# Reshaping a Minibinder for a Peptidoglycan Binding-Like Domain Protein

The surface covered by this binder is a mostly basic patch. A target helix supplies lysines, an arginine and an exposed tryptophan, while nearby strands and loops add small polar residues, a proline, a valine and a second arginine. It belongs to a peptidoglycan binding-like domain-containing protein from Rhodobacterales.

Target sequence: MNRLRKIKWLSGVSVLLLAACQQGPPVISLPVGETEMISVQTKAPAKKVAGVCWAKDSTPALVETVTEKVLVSPAGRTTVASPDGAPTYQTVNKPAVYKTVTRPKIIKPRADFWFQVPCDDMMTRDFIGSLQRALKSRGLYRGALSGVMDAKTRKSVRWFQKRHGLNSAILSFDAARQLGLISYLQSLEK

The binder is a minibinder of 63 residues, built from three helices joined by loops.

Starting design: SRQQLVQQLKQQLLQMKQQGLADDDDDDDYEFLVQEFGMENGNIIFNDEEWDEIDIYIKSLMQ

The predicted pose of the binder on its target:
Amino acid sequence: MNRLRKIKWLSGVSVLLLAACQQGPPVISLPVGETEMISVQTKAPAKKVAGVCWAKDSTPALVETVTEKVLVSPAGRTTVASPDGAPTYQTVNKPAVYKTVTRPKIIKPRADFWFQVPCDDMMTRDFIGSLQRALKSRGLYRGALSGVMDAKTRKSVRWFQKRHGLNSAILSFDAARQLGLISYLQSLEK
Amino acid sequence: SRQQLVQQLKQQLLQMKQQGLADDDDDDDYEFLVQEFGMENGNIIFNDEEWDEIDIYIKSLMQ
């Protein structure tokens, strides 16, 4: 009884594993550099270097709605007329009064970041057409190879770069190199 | 479901606008949030129709 259950379980698992291997994630054949993170810094570049161009982008502030109690009237004493209606007053304790309010709380402030980009003279129609082709071959871009850095192209650039730690629609030098648009020797030039 | 995720994203985009956290000059801050929300394990989780719905909604927030 246990041998038959073990054989059935092992056979079932083996069949599923073989199907998963045939249908599972493809063996990752990433281009050289696609696993590299994009270099980003939190400070402005210290000096200008000829042939090295930079962009700045920023993260939006991240805010959470919080609920808090706000003191409206403190605990203390109040004076009321005596039960007799005479000018004599009694002091009675009153509880603190609170109200519940909601307010935004910044949990991450807006932050600037900098990264290297292809200089403007590289951003030709042919270069952008090649960018669009490279993004299309990776399933990130479905538009025409127009050579225009339009909103669809910028969204696809952001998708590619987000995989490598850069949430920006501005094409980085590192991403351009990873996409095969810039040779490795060009990435070493200063 | 993905439709529930689209509605959750719309709610967060609305909160970003209502709290004055987005630059009204372009959609960059909204698109930043969309891509933080809309990617899982390096993969885009929304289809083209869902993307178009989100894009239309962002444009409506910017008016």

Structures and outcomes alike are computed here; none was measured.

On the target, the helix carries Lys155, Arg158, Trp159 and Lys162. Beside it lie Thr59, Pro60, Val63, Arg110 and Asn167. In the starting model, the binder's Phe32 sat against Thr59, Pro60 and Asn167, and its Leu21 against Val63. Binder acids paired with target bases: Asp28 with Arg158, Asp29 with Arg110, Glu36 with Lys162 and Asp55 with Lys155. Each variant below was compared with the working design, meaning the best one so far.

## 1. I44M

This swap replaced the binder's loop residue Ile44 with methionine. Computed binding was essentially unchanged, so the working design stayed as it was. Ile44 had rested on the target's Trp159. The model gave no trustworthy placement for the variant, so Met44's contacts cannot be read. Both side chains are nonpolar, which may be why little changed.

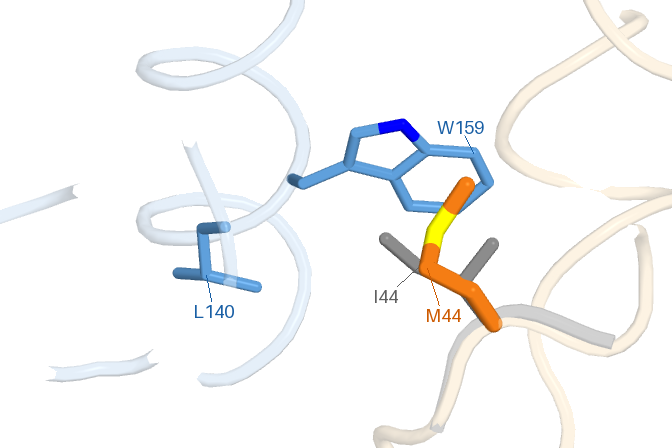
Close-up of I44M, laid onto the earlier design's pose, with the old side chain gray, the new one orange, and the target's Leu140 and Trp159 blue. Here and below, any dashes link polar atoms that lie close in one sampled model; the text counts only contacts that most of the models share.

## 2. D28I

Here Asp28, on the binder's second helix, became isoleucine. The variant was predicted to bind worse, and the swap was dropped. Asp28 had formed a salt bridge with the target's Arg158, although it also sat near the like-charged Asp57. Isoleucine removes that clash of charges but cannot pair with arginine, a likely reason for the drop. The variant's own pose was too uncertain to interpret.

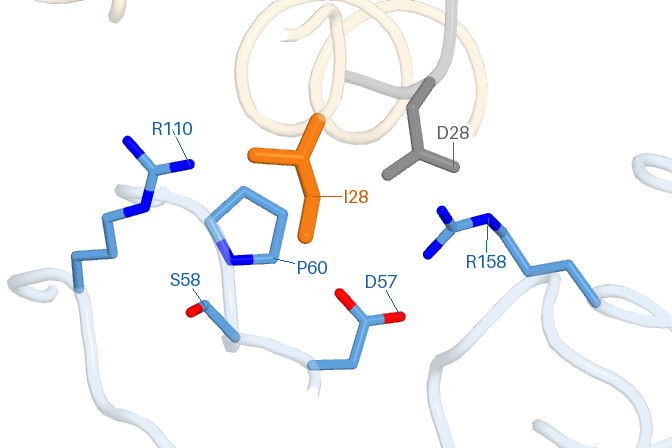
Close-up of D28I with the target's Asp57, Ser58, Pro60, Arg110 and Arg158.

## 3. D55P

On the binder's third helix, Asp55 was changed to proline. The variant underperformed the working design in silico and was not kept. Asp55 had made a salt bridge with the target's Lys155. Proline has no charge to offer and tends to disrupt helices, so either effect could have contributed. No reliable pose emerged to separate them.

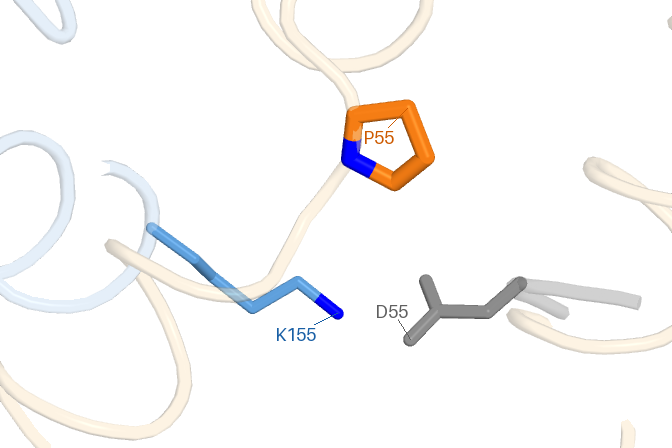
Close-up of D55P, laid onto the earlier design's pose, with the target's Lys155.

## 4. D23E

This swap lengthened an acid in the binder's loop, turning Asp23 into glutamate. Computed binding held level, and the working design was left alone. Asp23 had only grazed the target's Arg110, whereas Glu23 formed a salt bridge with it. Arg110 was already paired with the binder's Asp29, so a second acid may have added little.

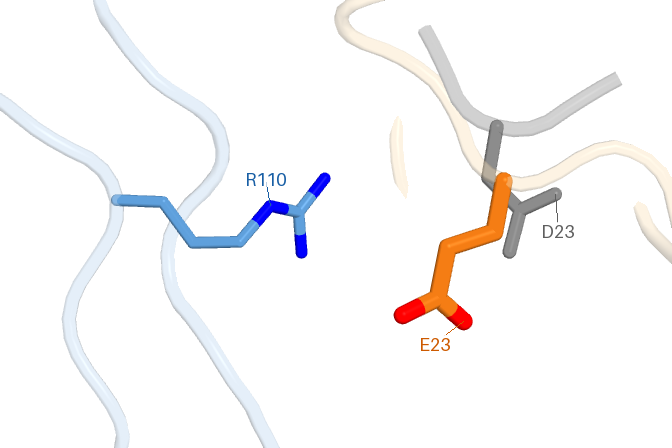
Close-up of D23E with the target's Arg110.

## 5. M39D with N47T

Two swaps were made together: Met39, on the second helix, became aspartate, and Asn47, in a loop, became threonine. The pair was predicted to bind better, and both were carried forward.

Met39 had packed on the target's Trp159 and Lys162; Asp39 held no steady contact, and position 47 had none before or after. The binder shifted in its modelled pose. Its Gln35 gained packing on Lys162 and its Trp51 on Lys155, while Glu36 lost packing on Lys162 and Ile44 lost Trp159. An acid may suit this basic surface, but the swaps were never separated, so neither can be credited.

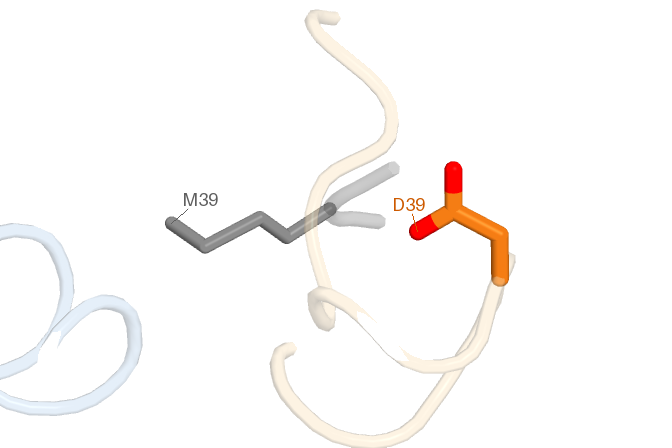
Close-up of M39D, with the old binder laid onto the new pose and no target residue near enough to be drawn.

## 6. D55E

Asp55 was revisited, this time with glutamate. The variant was predicted to bind about as well as the working design, which remained in place. Glu55 kept the salt bridge with the target's Lys155 and also packed against it, while the binder's Gln19 lost its contact with Pro104. Preserving the negative charge probably explains why so little changed.

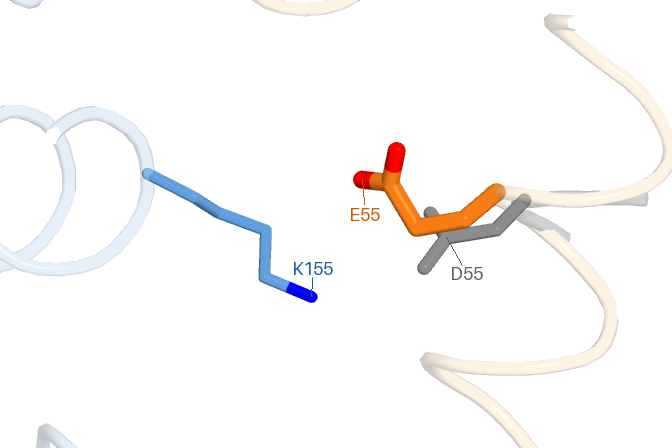
Close-up of D55E with the target's Lys155.

## 7. Q35H

Gln35, on the binder's second helix, was replaced by histidine. Computed binding went down sharply, and the swap was rejected. Gln35 had lain across the target's Arg158, Trp159 and Lys162. The model reached no dependable pose for the variant, and the earlier contacts alone do not explain so large a fall.

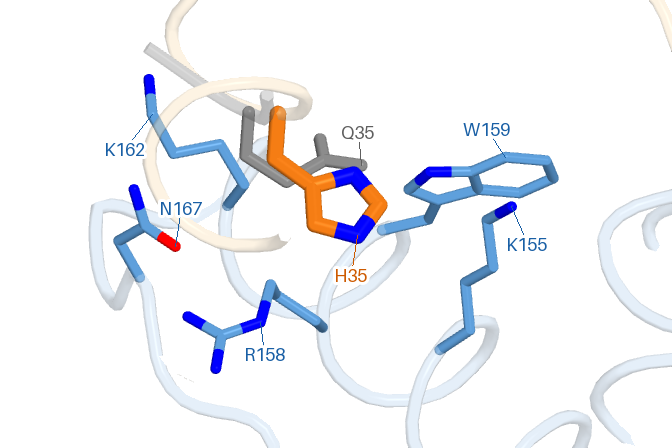
Close-up of Q35H, laid onto the earlier design's pose, with the target's Lys155, Arg158, Trp159, Lys162 and Asn167.

## 8. Q35F

At the same position, glutamine was changed to phenylalanine. This variant outperformed the working design in silico and replaced it. Phe35 still covered the target's Arg158, Trp159 and Lys162, and now reached Lys155 too. Elsewhere, the binder's Glu31 gained a salt bridge with Arg158, while Asp48 lost packing on Arg142. A broad, nonpolar ring plausibly suits a surface centered on tryptophan and the carbon chains of its basic neighbors.

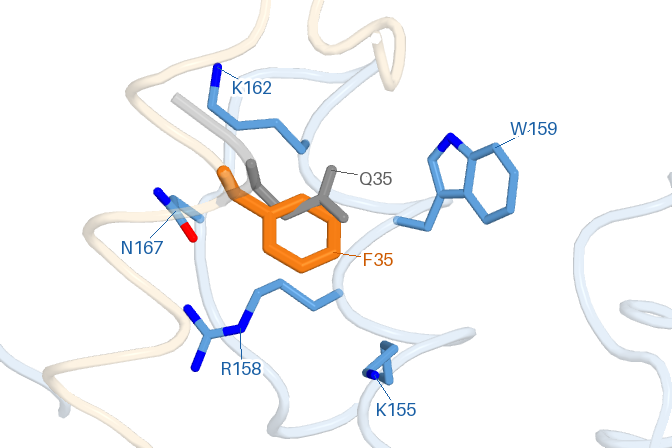
Close-up of Q35F with the target's Lys155, Arg158, Trp159, Lys162 and Asn167.

## 9. F32M

Phe32, also on the second helix, became methionine. The variant was predicted to bind far worse, and phenylalanine was retained. Phe32 had packed on the target's Thr59, Pro60 and Asn167, with its backbone hydrogen-bonded to Asn167. Methionine is nonpolar too, so the loss of the aromatic ring is a reasonable suspect. The variant's placement was too unsure to show which contacts survived.

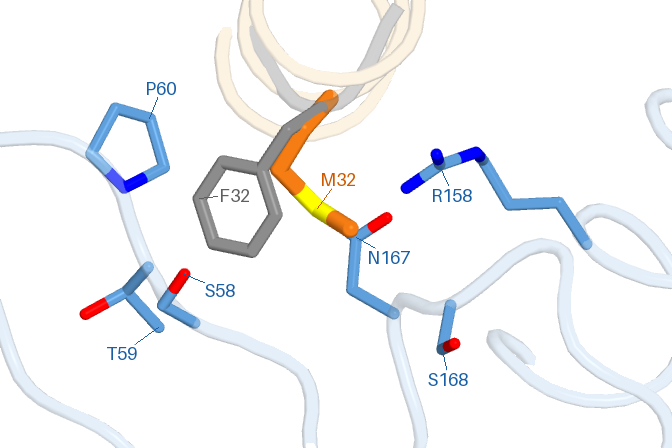
Close-up of F32M, laid onto the earlier design's pose, with the target's Ser58, Thr59, Pro60, Arg158, Asn167 and Ser168.

## 10. N43D

In a binder loop, Asn43 was swapped for aspartate. Computed binding went up, and the swap joined the working design. Neither side chain made a steady contact with the target, so the contacts do not account for the gain. The added negative charge might be drawn to the basic surface from a distance, but that is only a possibility.

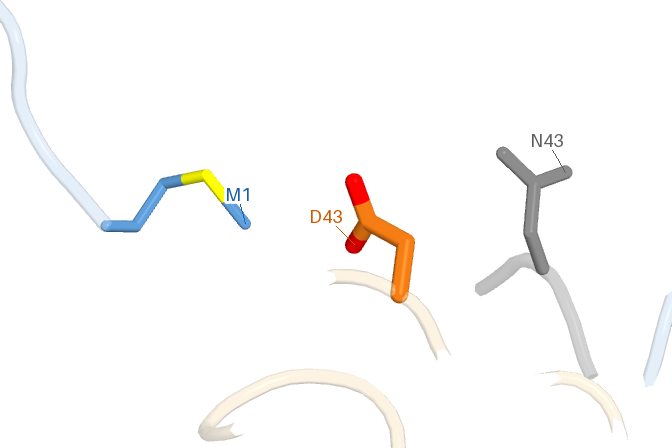
Close-up of N43D, with the old binder laid onto the new pose and the target's Met1 shown.

## 11. F32D with D55E

Two swaps were combined: Phe32 became aspartate and Asp55 became glutamate. Together they were predicted to bind much worse, and neither was kept. D55E alone had made almost no difference in an earlier working design, so suspicion falls on F32D, though this trial cannot prove it. A small charged group is a poor substitute for a ring resting on the target's Pro60. Neither new side chain could be placed with confidence.

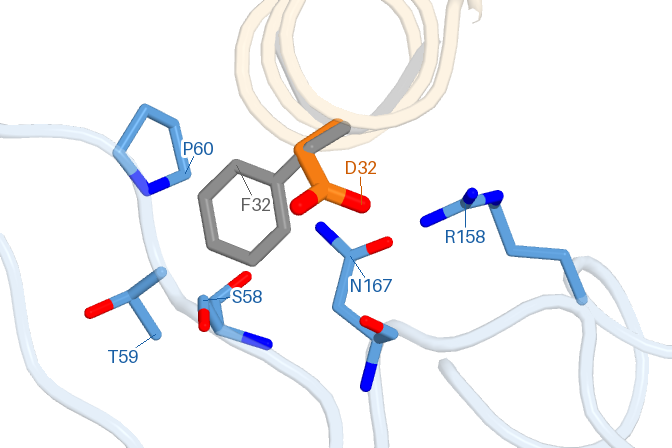
Close-up of F32D, laid onto the earlier design's pose, with the target's Ser58, Thr59, Pro60, Arg158 and Asn167.

## 12. L21Y

The loop residue Leu21 was changed to tyrosine. The variant fell far behind the working design in silico, and leucine stayed. Leu21 had packed on the target's Val63, while its backbone hydrogen-bonded to Arg110. Tyr21 kept no steady contact, the modelled pose shifted, and the binder's Glu31 lost its salt bridge with Arg158. Tyrosine's larger, partly polar side chain may not fit where leucine did.

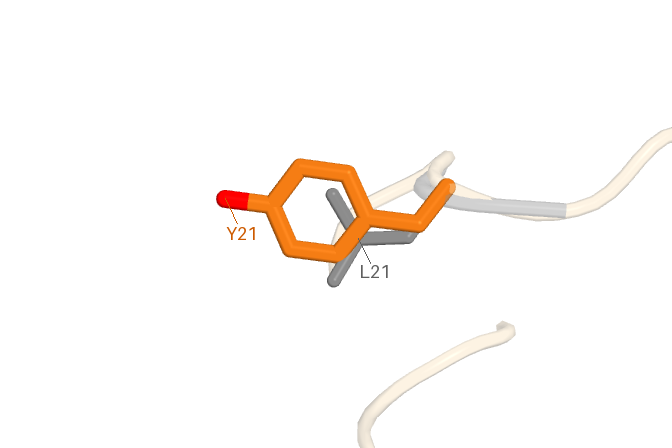
Close-up of L21Y, with the old binder laid onto the new pose and no target residue near enough to be drawn.

## 13. E36R

This swap reversed a charge on the second helix, from Glu36 to arginine. Computed binding was nearly unchanged, and the working design kept its glutamate. Glu36 had formed a salt bridge with the target's Lys162 and a hydrogen bond to Asn167. Arg36 only brushed Leu62 and Asn167. Losing a charge pair would normally be expected to hurt; the contacts do not explain why it made so little difference here.

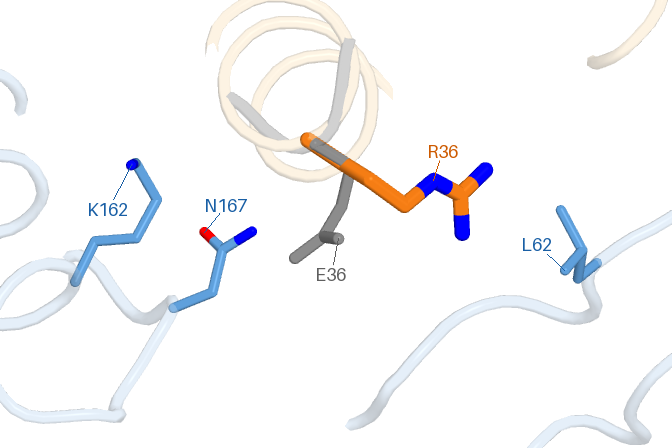
Close-up of E36R with the target's Leu62, Lys162 and Asn167.

## 14. D28Q

Asp28 was revisited, with glutamine in its place. The variant was predicted to bind better and became the working design. Gln28 exchanged the salt bridge with the target's Arg158 for a hydrogen bond. Being neutral, it also removed the like charge facing Asp57. Keeping a polar link to Arg158 without that repulsion is a plausible reason for the gain, and it fits the poorer showing of isoleucine.

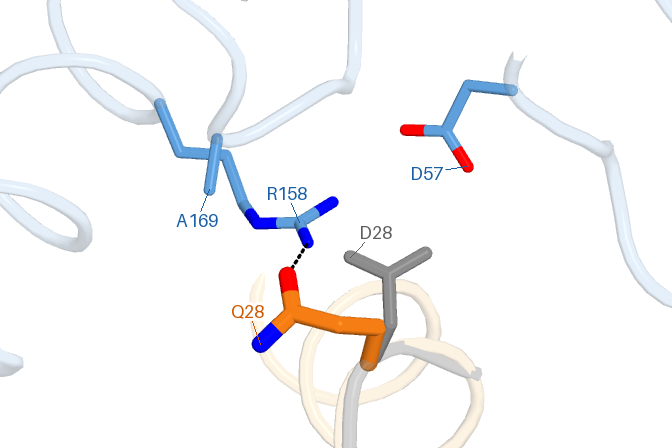
Close-up of D28Q with the target's Asp57, Arg158 and Ala169.

## 15. F32L

Phe32 was changed to leucine. Computed binding dropped steeply, and the swap was discarded. Leucine is nonpolar but lacks a ring, as methionine does, so greasiness alone seems not to be enough beside the target's Thr59, Pro60 and Asn167. Once more, the model offered no pose firm enough to read.

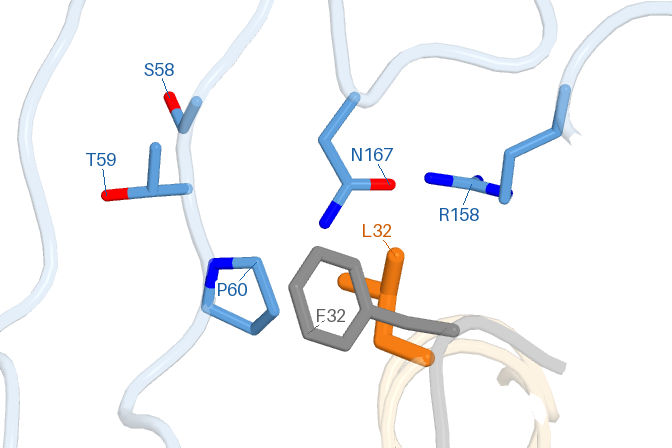
Close-up of F32L with the target's Ser58, Thr59, Pro60, Arg158 and Asn167.

## 16. F35E

Phe35 was replaced by glutamate. The variant was predicted to bind far worse, so phenylalanine remained. An acid might seem welcome near the target's Lys155, Arg158 and Lys162, but it gives up the broad nonpolar face that had also covered Trp159. That loss is the likelier problem, although the variant's pose was not reliable enough to confirm it.

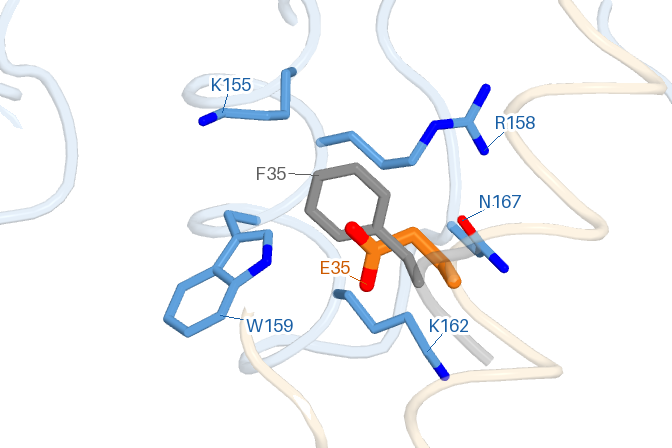
Close-up of F35E with the target's Lys155, Arg158, Trp159, Lys162 and Asn167.

## The best design

The best design overall was the D28Q variant, which also carried M39D, N47T, Q35F and N43D. It was predicted to bind far better than the starting design.

Final design: SRQQLVQQLKQQLLQMKQQGLADDDDDQDYEFLVFEFGDENGDIIFTDEEWDEIDIYIKSLMQ

Its modelled interface was confident. Phe32 and Phe35 anchored the second helix, Gln28 held Arg158, and Asp39 now paired with Lys162.

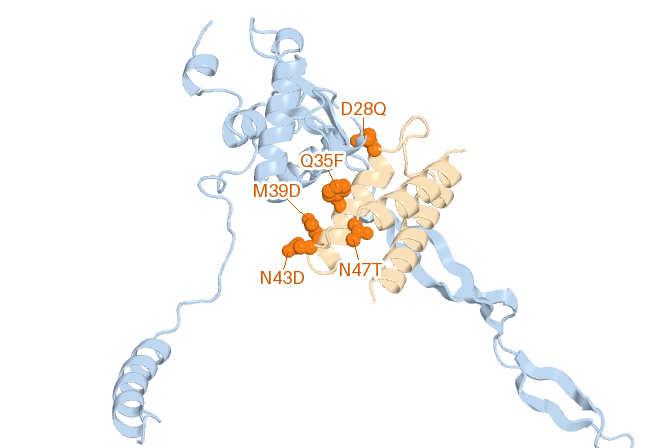
The whole final complex, with the target pale blue, the binder pale orange, and the side chains that differ from the start shown as orange spheres.

## What this target wants from a binder

The predictions favor two aromatic anchors on the binder's second helix. Position 32 should stay phenylalanine: methionine and leucine each fared far worse, as did aspartate when paired with D55E. Position 35 also favors phenylalanine, over the target's Trp159 and its basic neighbors; glutamine was workable, but histidine and glutamate were not. In the loop, position 21 favors leucine against Val63, and tyrosine should be avoided.

Around these anchors, polar partners should match the target's bases. Position 28 favors neutral glutamine, which can bond to Arg158 without facing Asp57 with a like charge. Position 55 favors an acid for Lys155, with aspartate and glutamate about equal and proline best avoided.

Other positions looked more forgiving. Glutamate at 23, arginine at 36 and methionine at 44 changed little, so a new or lost contact does not always move the prediction. Aspartate at 43 helped without a visible contact, and the benefit of M39D with N47T belongs to the pair until each is tested alone.